# Changes to a helical minibinder against Ap4A hydrolase

The target was diadenosine tetraphosphate (Ap4A) hydrolase, and the starting design was a minibinder of 68 residues.

Target sequence: MADCIFCKIIAGEIPSSKVYEDEKVLAFLDISQVTPGHTLVVPKEHFRNVLDMDADSTSQLFARVPDIARKVMKATGAAGMNIINNNEEIAGQTVFHTHVHLAPRYSDADDLKITFAAHEPDFPALAELAEKIAQA

Starting design: SLAEAAFARRLRKSGDFRMLLLIFAQLLRENKGGSPKIDEQIARVGRWIVEKYEQLRREAEEEARERQ

All structures and binding effects here were computed, not measured, and may be mistaken.

The binder's second helix made most of the contacts. Its G15 formed a backbone-to-backbone hydrogen bond with target T94, while D16 lay against target I5 and hydrogen-bonded to its backbone. Along the same helix, M19 met target I5 and F6, L20 met I5, L22 met I31, and I23 met I14. On either side, binder R9 in the first helix formed a salt bridge with target E89, and binder W48 in the third rested on target K8 and I14.

## 1. R9Y and G15S

R9Y with G15S was predicted to be strongly affinity-reducing. The variant could not be placed reliably on the target. Tyrosine lacked the charge that binder R9 had paired with target E89, and serine added a side chain where G15 had approached the backbone of target T94. Either could have been responsible. The starting design remained the working design.

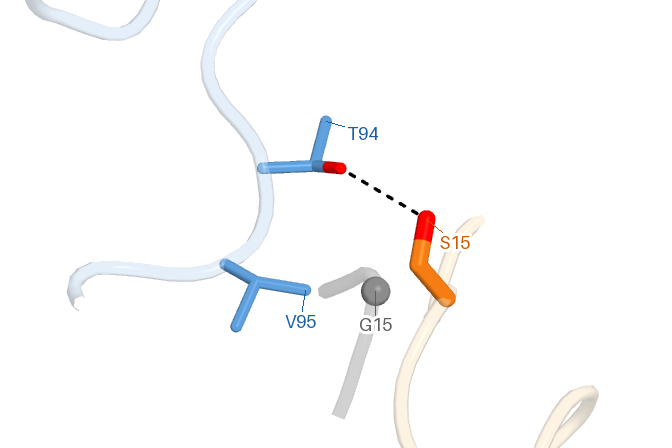
G15S near target T94 and V95, with the old side chain in gray, the new one in orange and target residues in blue. These views use one predicted model apiece and draw its polar contacts as dashes; a bond that most other predictions lack is treated as absent in the text.

## 2. D16E and K37E

D16E and K37E were a probable impairment on the target and were dropped. The longer E16 kept the contact and backbone hydrogen bond with target I5 and also reached C4. Binder position 37, in the third helix, made no lasting contact as either residue. Elsewhere, the salt bridge from binder R9 to target E89 disappeared, though the local contacts did not show why.

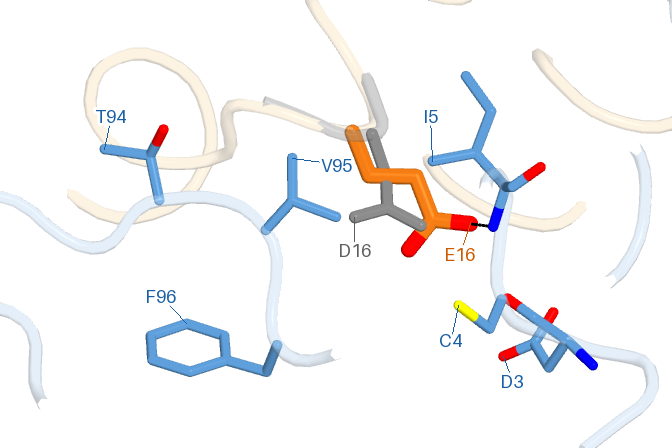
D16E among target D3, C4, I5, T94, V95 and F96.

## 3. R9K and L20K

With R9K and L20K in place, predicted binding was far weaker than for the working design, and neither was kept. No dependable complex emerged. K9 preserved the charge facing target E89, but with a shorter reach. K20 put a positive charge where leucine had covered the hydrophobic target I5, close to the positive target K8, a plausible source of the loss.

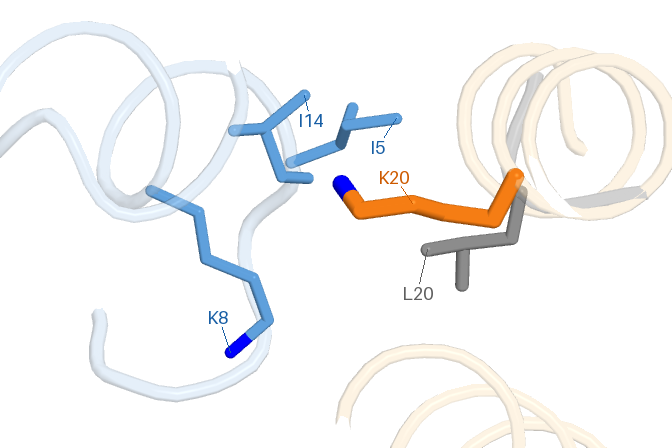
L20K, laid onto the earlier design's pose, beside target I5, K8 and I14.

## 4. R44S and W48M

The computed binding verdict on R44S and W48M was that it worsened, so the working design stood. Binder position 44 only grazed target E13 before and after. M48 still met target K8 and I14, though a flexible methionine may have covered them less well than a flat ring. Binder K13 replaced R9 in the salt bridge to target E89, and binder Q41 gained contact with target P15.

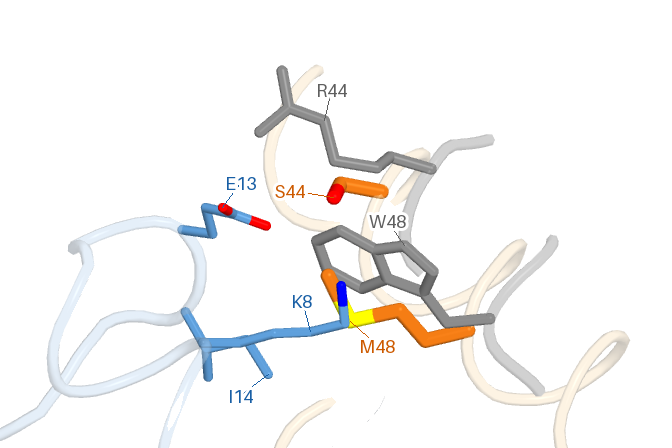
W48M and R44S beside target K8, E13 and I14.

## 5. I23A and W48I

After I23A and W48I, predicted affinity was much lower, and both were discarded. The model found no trustworthy binding position. Binder I23 and W48 had converged on target I14 from neighboring helices, so shrinking both probably stripped away much of its hydrophobic cover.

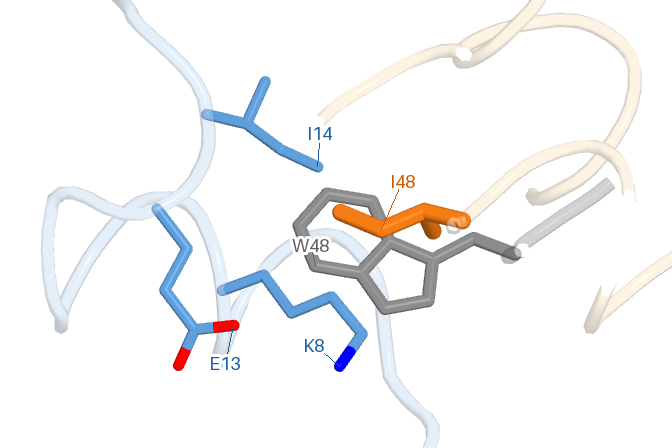
W48I beside target K8, E13 and I14.

## 6. S14G and I23A

S14G with I23A was expected to reduce affinity sharply and was not retained. The binding position was again uncertain. Binder S14, in the loop before the second helix, had only brushed target T94, but glycine may have loosened that turn. A23 once more gave up most of the side chain that had met target I14.

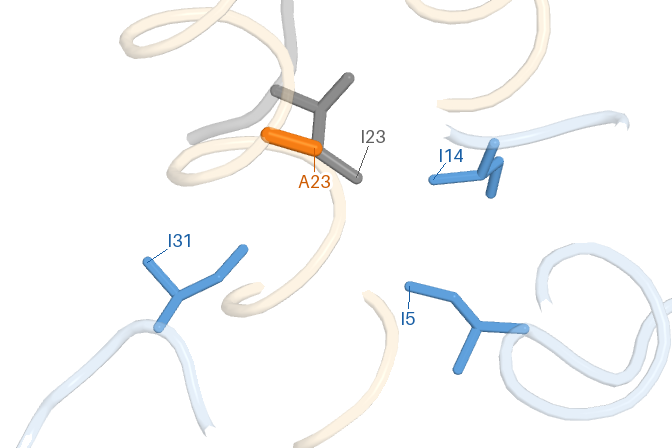
I23A near target I5, I14 and I31.

## 7. G15W and K52Y

G15W and K52Y were a probable severe impairment, leaving the working design unchanged. No credible complex was obtained. Tryptophan introduced the largest side chain where binder G15 had bonded to the backbone of target T94, making crowding a likely cause. In the third helix, Y52 removed a positive charge that had been in marginal contact with target D3.

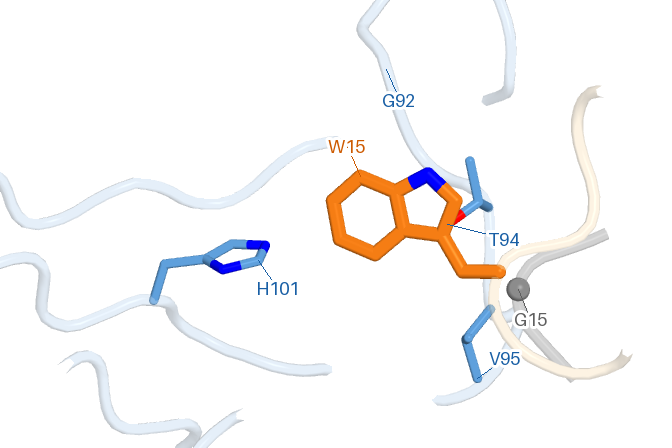
G15W, laid onto the earlier design's pose, among target G92, T94, V95 and H101.

## 8. G15A and I23S

With G15A and I23S in place, modelled binding was far weaker, and the pair was set aside. The variant had no well-defined position on the target. Even alanine's methyl group may have hindered the approach to target T94, but serine also put a small polar group against the hydrophobic target I14, so the two effects could not be separated.

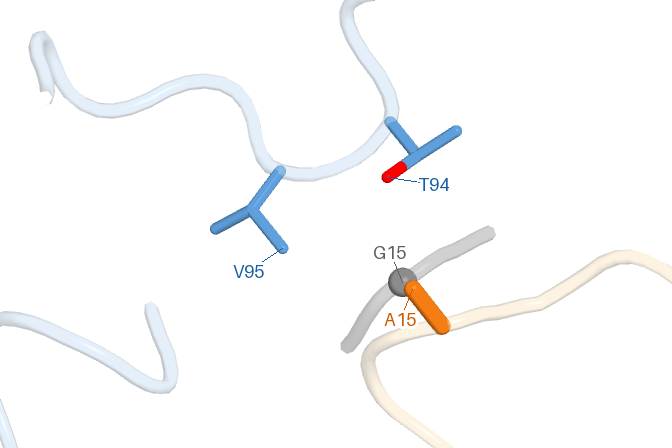
G15A beside target T94 and V95.

## 9. D16N and L20E

For D16N and L20E, the predicted verdict was worsened binding, and neither went forward. N16 retained both the contact and the backbone hydrogen bond with target I5. E20 gave up leucine's contact with I5 for a salt bridge to target K8. Binder K52 also paired with target D3, and W48 reached target E13. Exposed charge pairs compete with water, and these may not have repaid the lost hydrophobic contact.

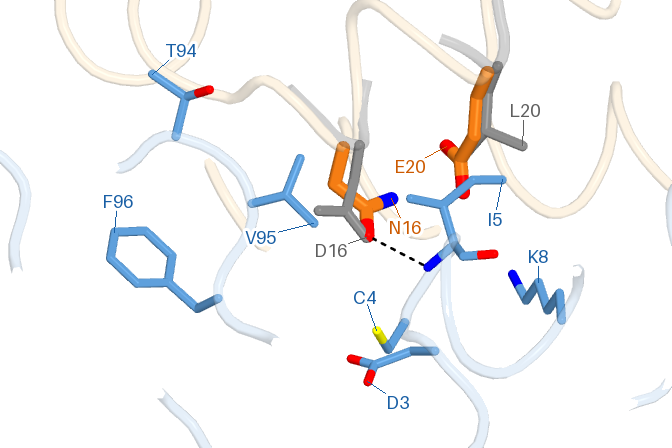
D16N and L20E among target D3, C4, I5, K8, T94, V95 and F96.

## 10. K13S and S14T

After K13S and S14T, computed affinity was much lower, so both were dropped. No reliable arrangement was found. Binder K13, at the end of the first helix, had only skimmed target E89 and T94, and S14 had skimmed T94. Such light contacts did not explain the loss, although a branched threonine might have distorted the turn leading to G15.

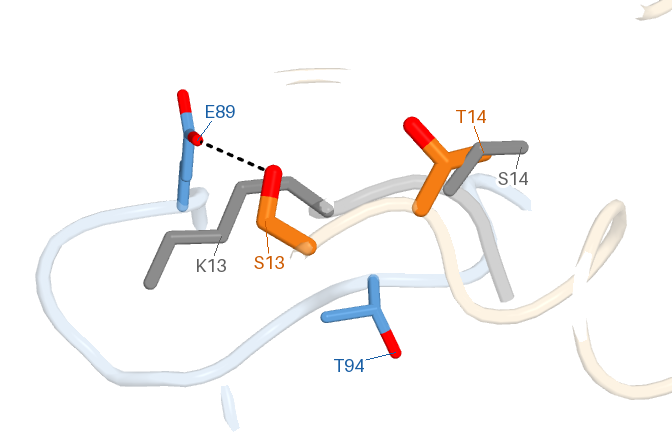
K13S and S14T near target E89 and T94.

## 11. G15Y and D16W

G15Y with D16W was predicted to be strongly affinity-reducing and was rejected. The complex could not be modelled with confidence. Large rings replaced the compact binder residues that had hydrogen-bonded to the backbones of target T94 and I5, and they probably left too little room for that close approach.

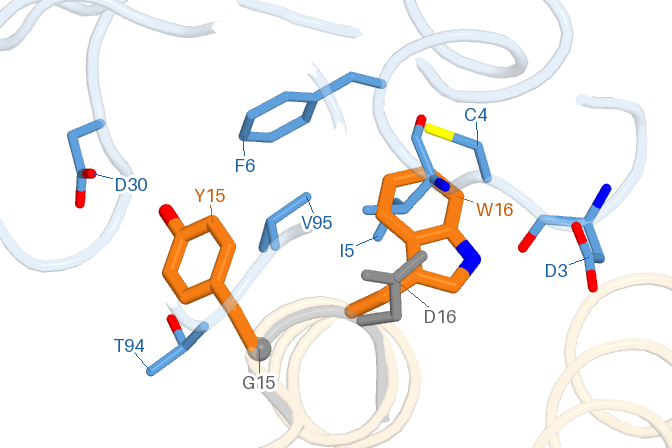
D16W and G15Y, laid onto the earlier design's pose, among target D3, C4, I5, F6, D30, T94 and V95.

## 12. S14G and L22Y

S14G and L22Y were a probable major impairment on the target and were not kept. The variant lacked a convincing bound position. Tyrosine may have been too bulky where binder L22 had met target I31. However, S14G, beside target T94, had also been part of the large predicted loss in variant 6, so the ring could not be singled out.

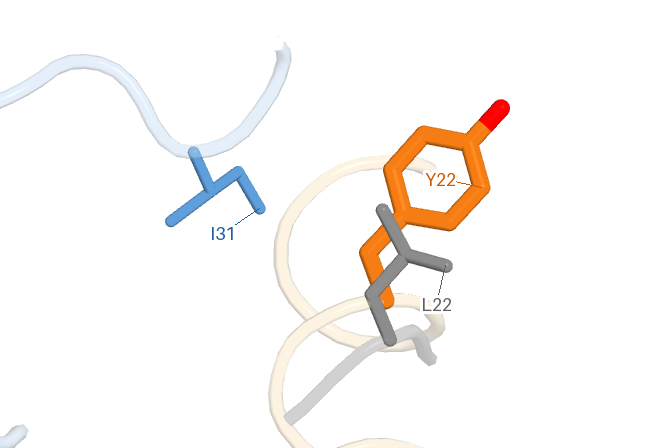
L22Y beside target I31.

## 13. K13R and D16N

With K13R and D16N in place, expected binding was far weaker, and the starting design stayed. Its variant could not be positioned with any certainty. R13 kept the positive charge near target E89 and T94, and N16 had preserved the contacts with target I5 in variant 9. The contacts offered no clear explanation for so large an effect from conservative changes.

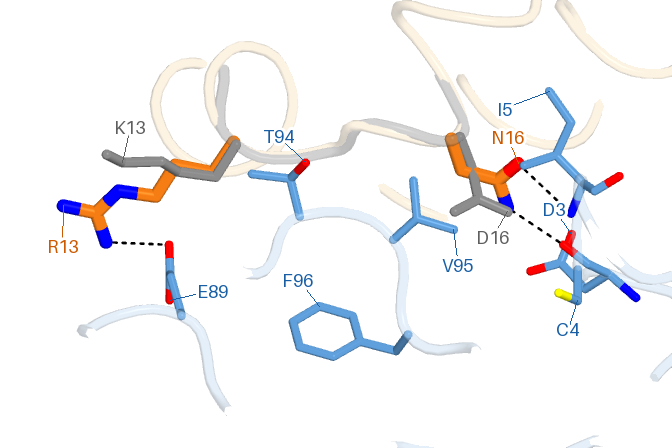
D16N and K13R among target D3, C4, I5, E89, T94, V95 and F96.

## 14. L20Y and W48F

The predicted verdict on L20Y and W48F was improved binding, and this variant became the working design. Y20 kept leucine's contact with target I5 and extended to K8 and I14. F48 kept tryptophan's contacts with target K8 and I14 and added E13. Binder R44 settled against target E13, and K52 formed a salt bridge with target D3, while R9 lost its bridge to E89. The smaller ring at 48 may have let the third helix sit more snugly, but neither change was tested alone.

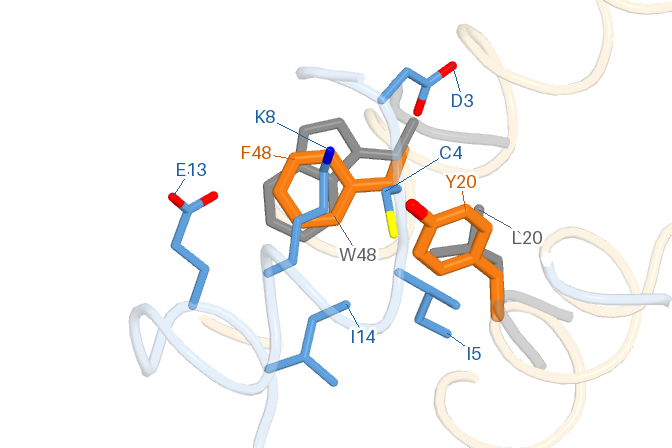
W48F and L20Y among target D3, C4, I5, K8, E13 and I14.

## 15. L27M and F48T

After L27M and F48T, predicted affinity was much lower than for the new working design, and both were discarded. No stable placement was evident. Binder L27, in the second helix, had only glanced off target P15, whereas F48 had covered target K8, E13 and I14. Replacing that ring with a small polar side chain seemed the likelier cause.

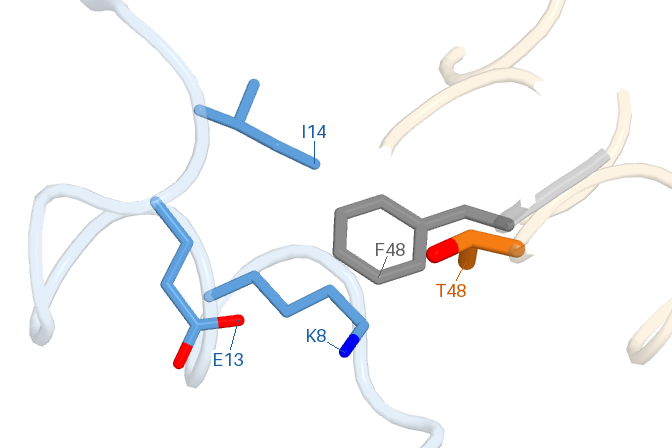
F48T beside target K8, E13 and I14.

## 16. A6L and Y20L

A6L with Y20L was computed to be affinity-enhancing, and both joined F48 in the working design. Binder position 6 had no persistent target contact before or after, so any effect was probably indirect, perhaps through the first helix. The restored L20 met only target I5, giving up K8 and I14. Binder R9 regained its salt bridge to target E89, I23 reached target I31, and L27 settled on target P15. Meanwhile, binder M19 lost target I5, and K52 lost its salt bridge to D3. Tyrosine's wider reach was evidently not required.

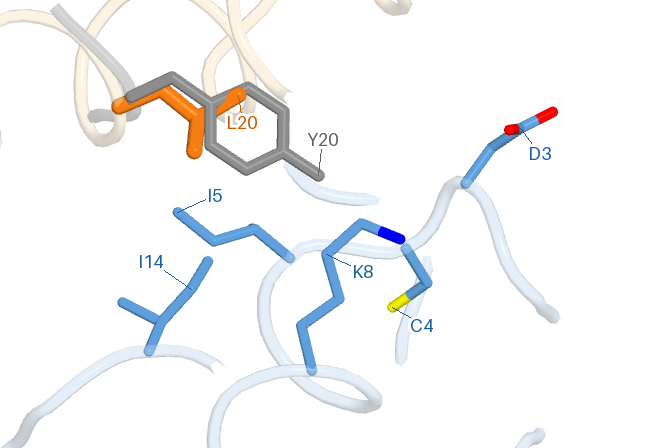
Y20L among target D3, C4, I5, K8 and I14.

## 17. L27G and F48Y

L27G and F48Y were a probable impairment on the target and were not adopted. Y48 kept the contacts with target K8, E13 and I14 and added a hydrogen bond to E13. G27 lost leucine's contact with target P15, and binder I23 shifted from target I31 to P15. Glycine removed hydrophobic surface and tends to destabilize helices, which may have outweighed the new bond.

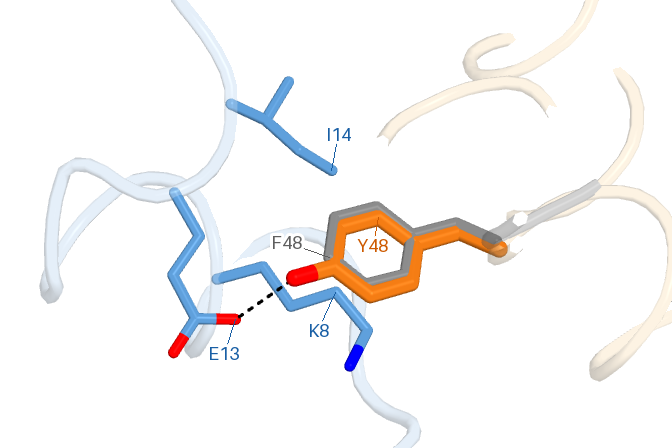
F48Y beside target K8, E13 and I14.

## 18. S14A and K52Q

With S14A and K52Q in place, predicted binding was far weaker, and the working design was retained. Binder position 14 still only brushed target T94. K52 had hydrogen-bonded to the backbone of target D3, whereas the neutral Q52 scarcely reached that residue. Binder K13 gained contact with target E89, and M19 with target I5. The lost bond and charge may have mattered, as may the altered turn, but the contacts did not fully explain the size of the drop.

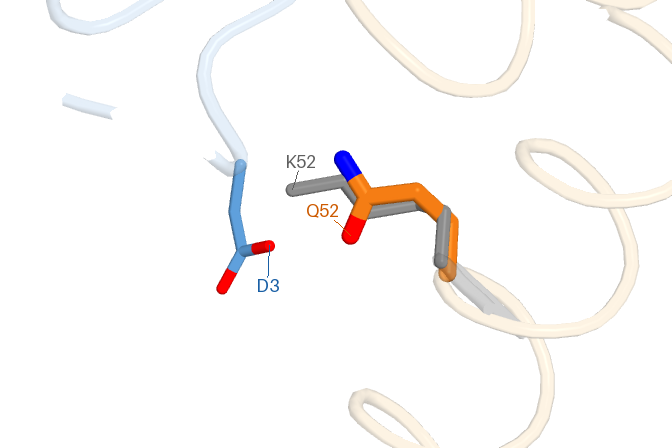
K52Q beside target D3.

## The final design

The best design was variant 16, which differed from the start only by A6L and W48F. It was predicted to bind far better, with a confidently modelled interface. Its supporting contacts included hydrogen bonds from binder R18 to target S32 and from R44 to the backbone of target E13. Binder Q41 lay against target P15, and Q55 against D3.

Final design: SLAEALFARRLRKSGDFRMLLLIFAQLLRENKGGSPKIDEQIARVGRFIVEKYEQLRREAEEEARERQ

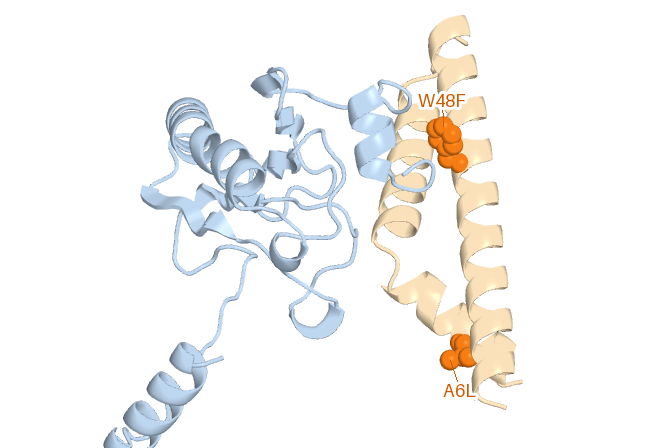
The whole final complex, with the target in pale blue, the binder in pale orange and side chains that differ from the start as orange spheres.

## What the target wants

Changes always came in pairs, so preferences at single positions remained inferences.

The predictions favored a hydrophobic face on the binder's second helix: M19 against target F6, L20 against I5, L22 against I31, I23 against I14 and I31, and L27 against P15. Variants that shrank 23 or 27, or put a charge at 20, all fared worse. At binder position 48, they favored an aromatic ring over target K8, E13 and I14, with phenylalanine in the best design and no success for methionine, isoleucine or threonine.

Near target T94, the predictions favored leaving binder K13, S14 and G15 intact, since every variant that altered them suffered a large predicted loss. Glycine probably allowed the close backbone approach. Beside it, the compact D16 was preferred for bonding to the backbone of target I5.

At the edges, they favored positive side chains facing acidic target residues, with binder R9 at E89 and K52 at D3, although one improved variant did without the R9 bridge. Overall, they argued against adding bulk near the turn or trading hydrophobic coverage for new polar bonds.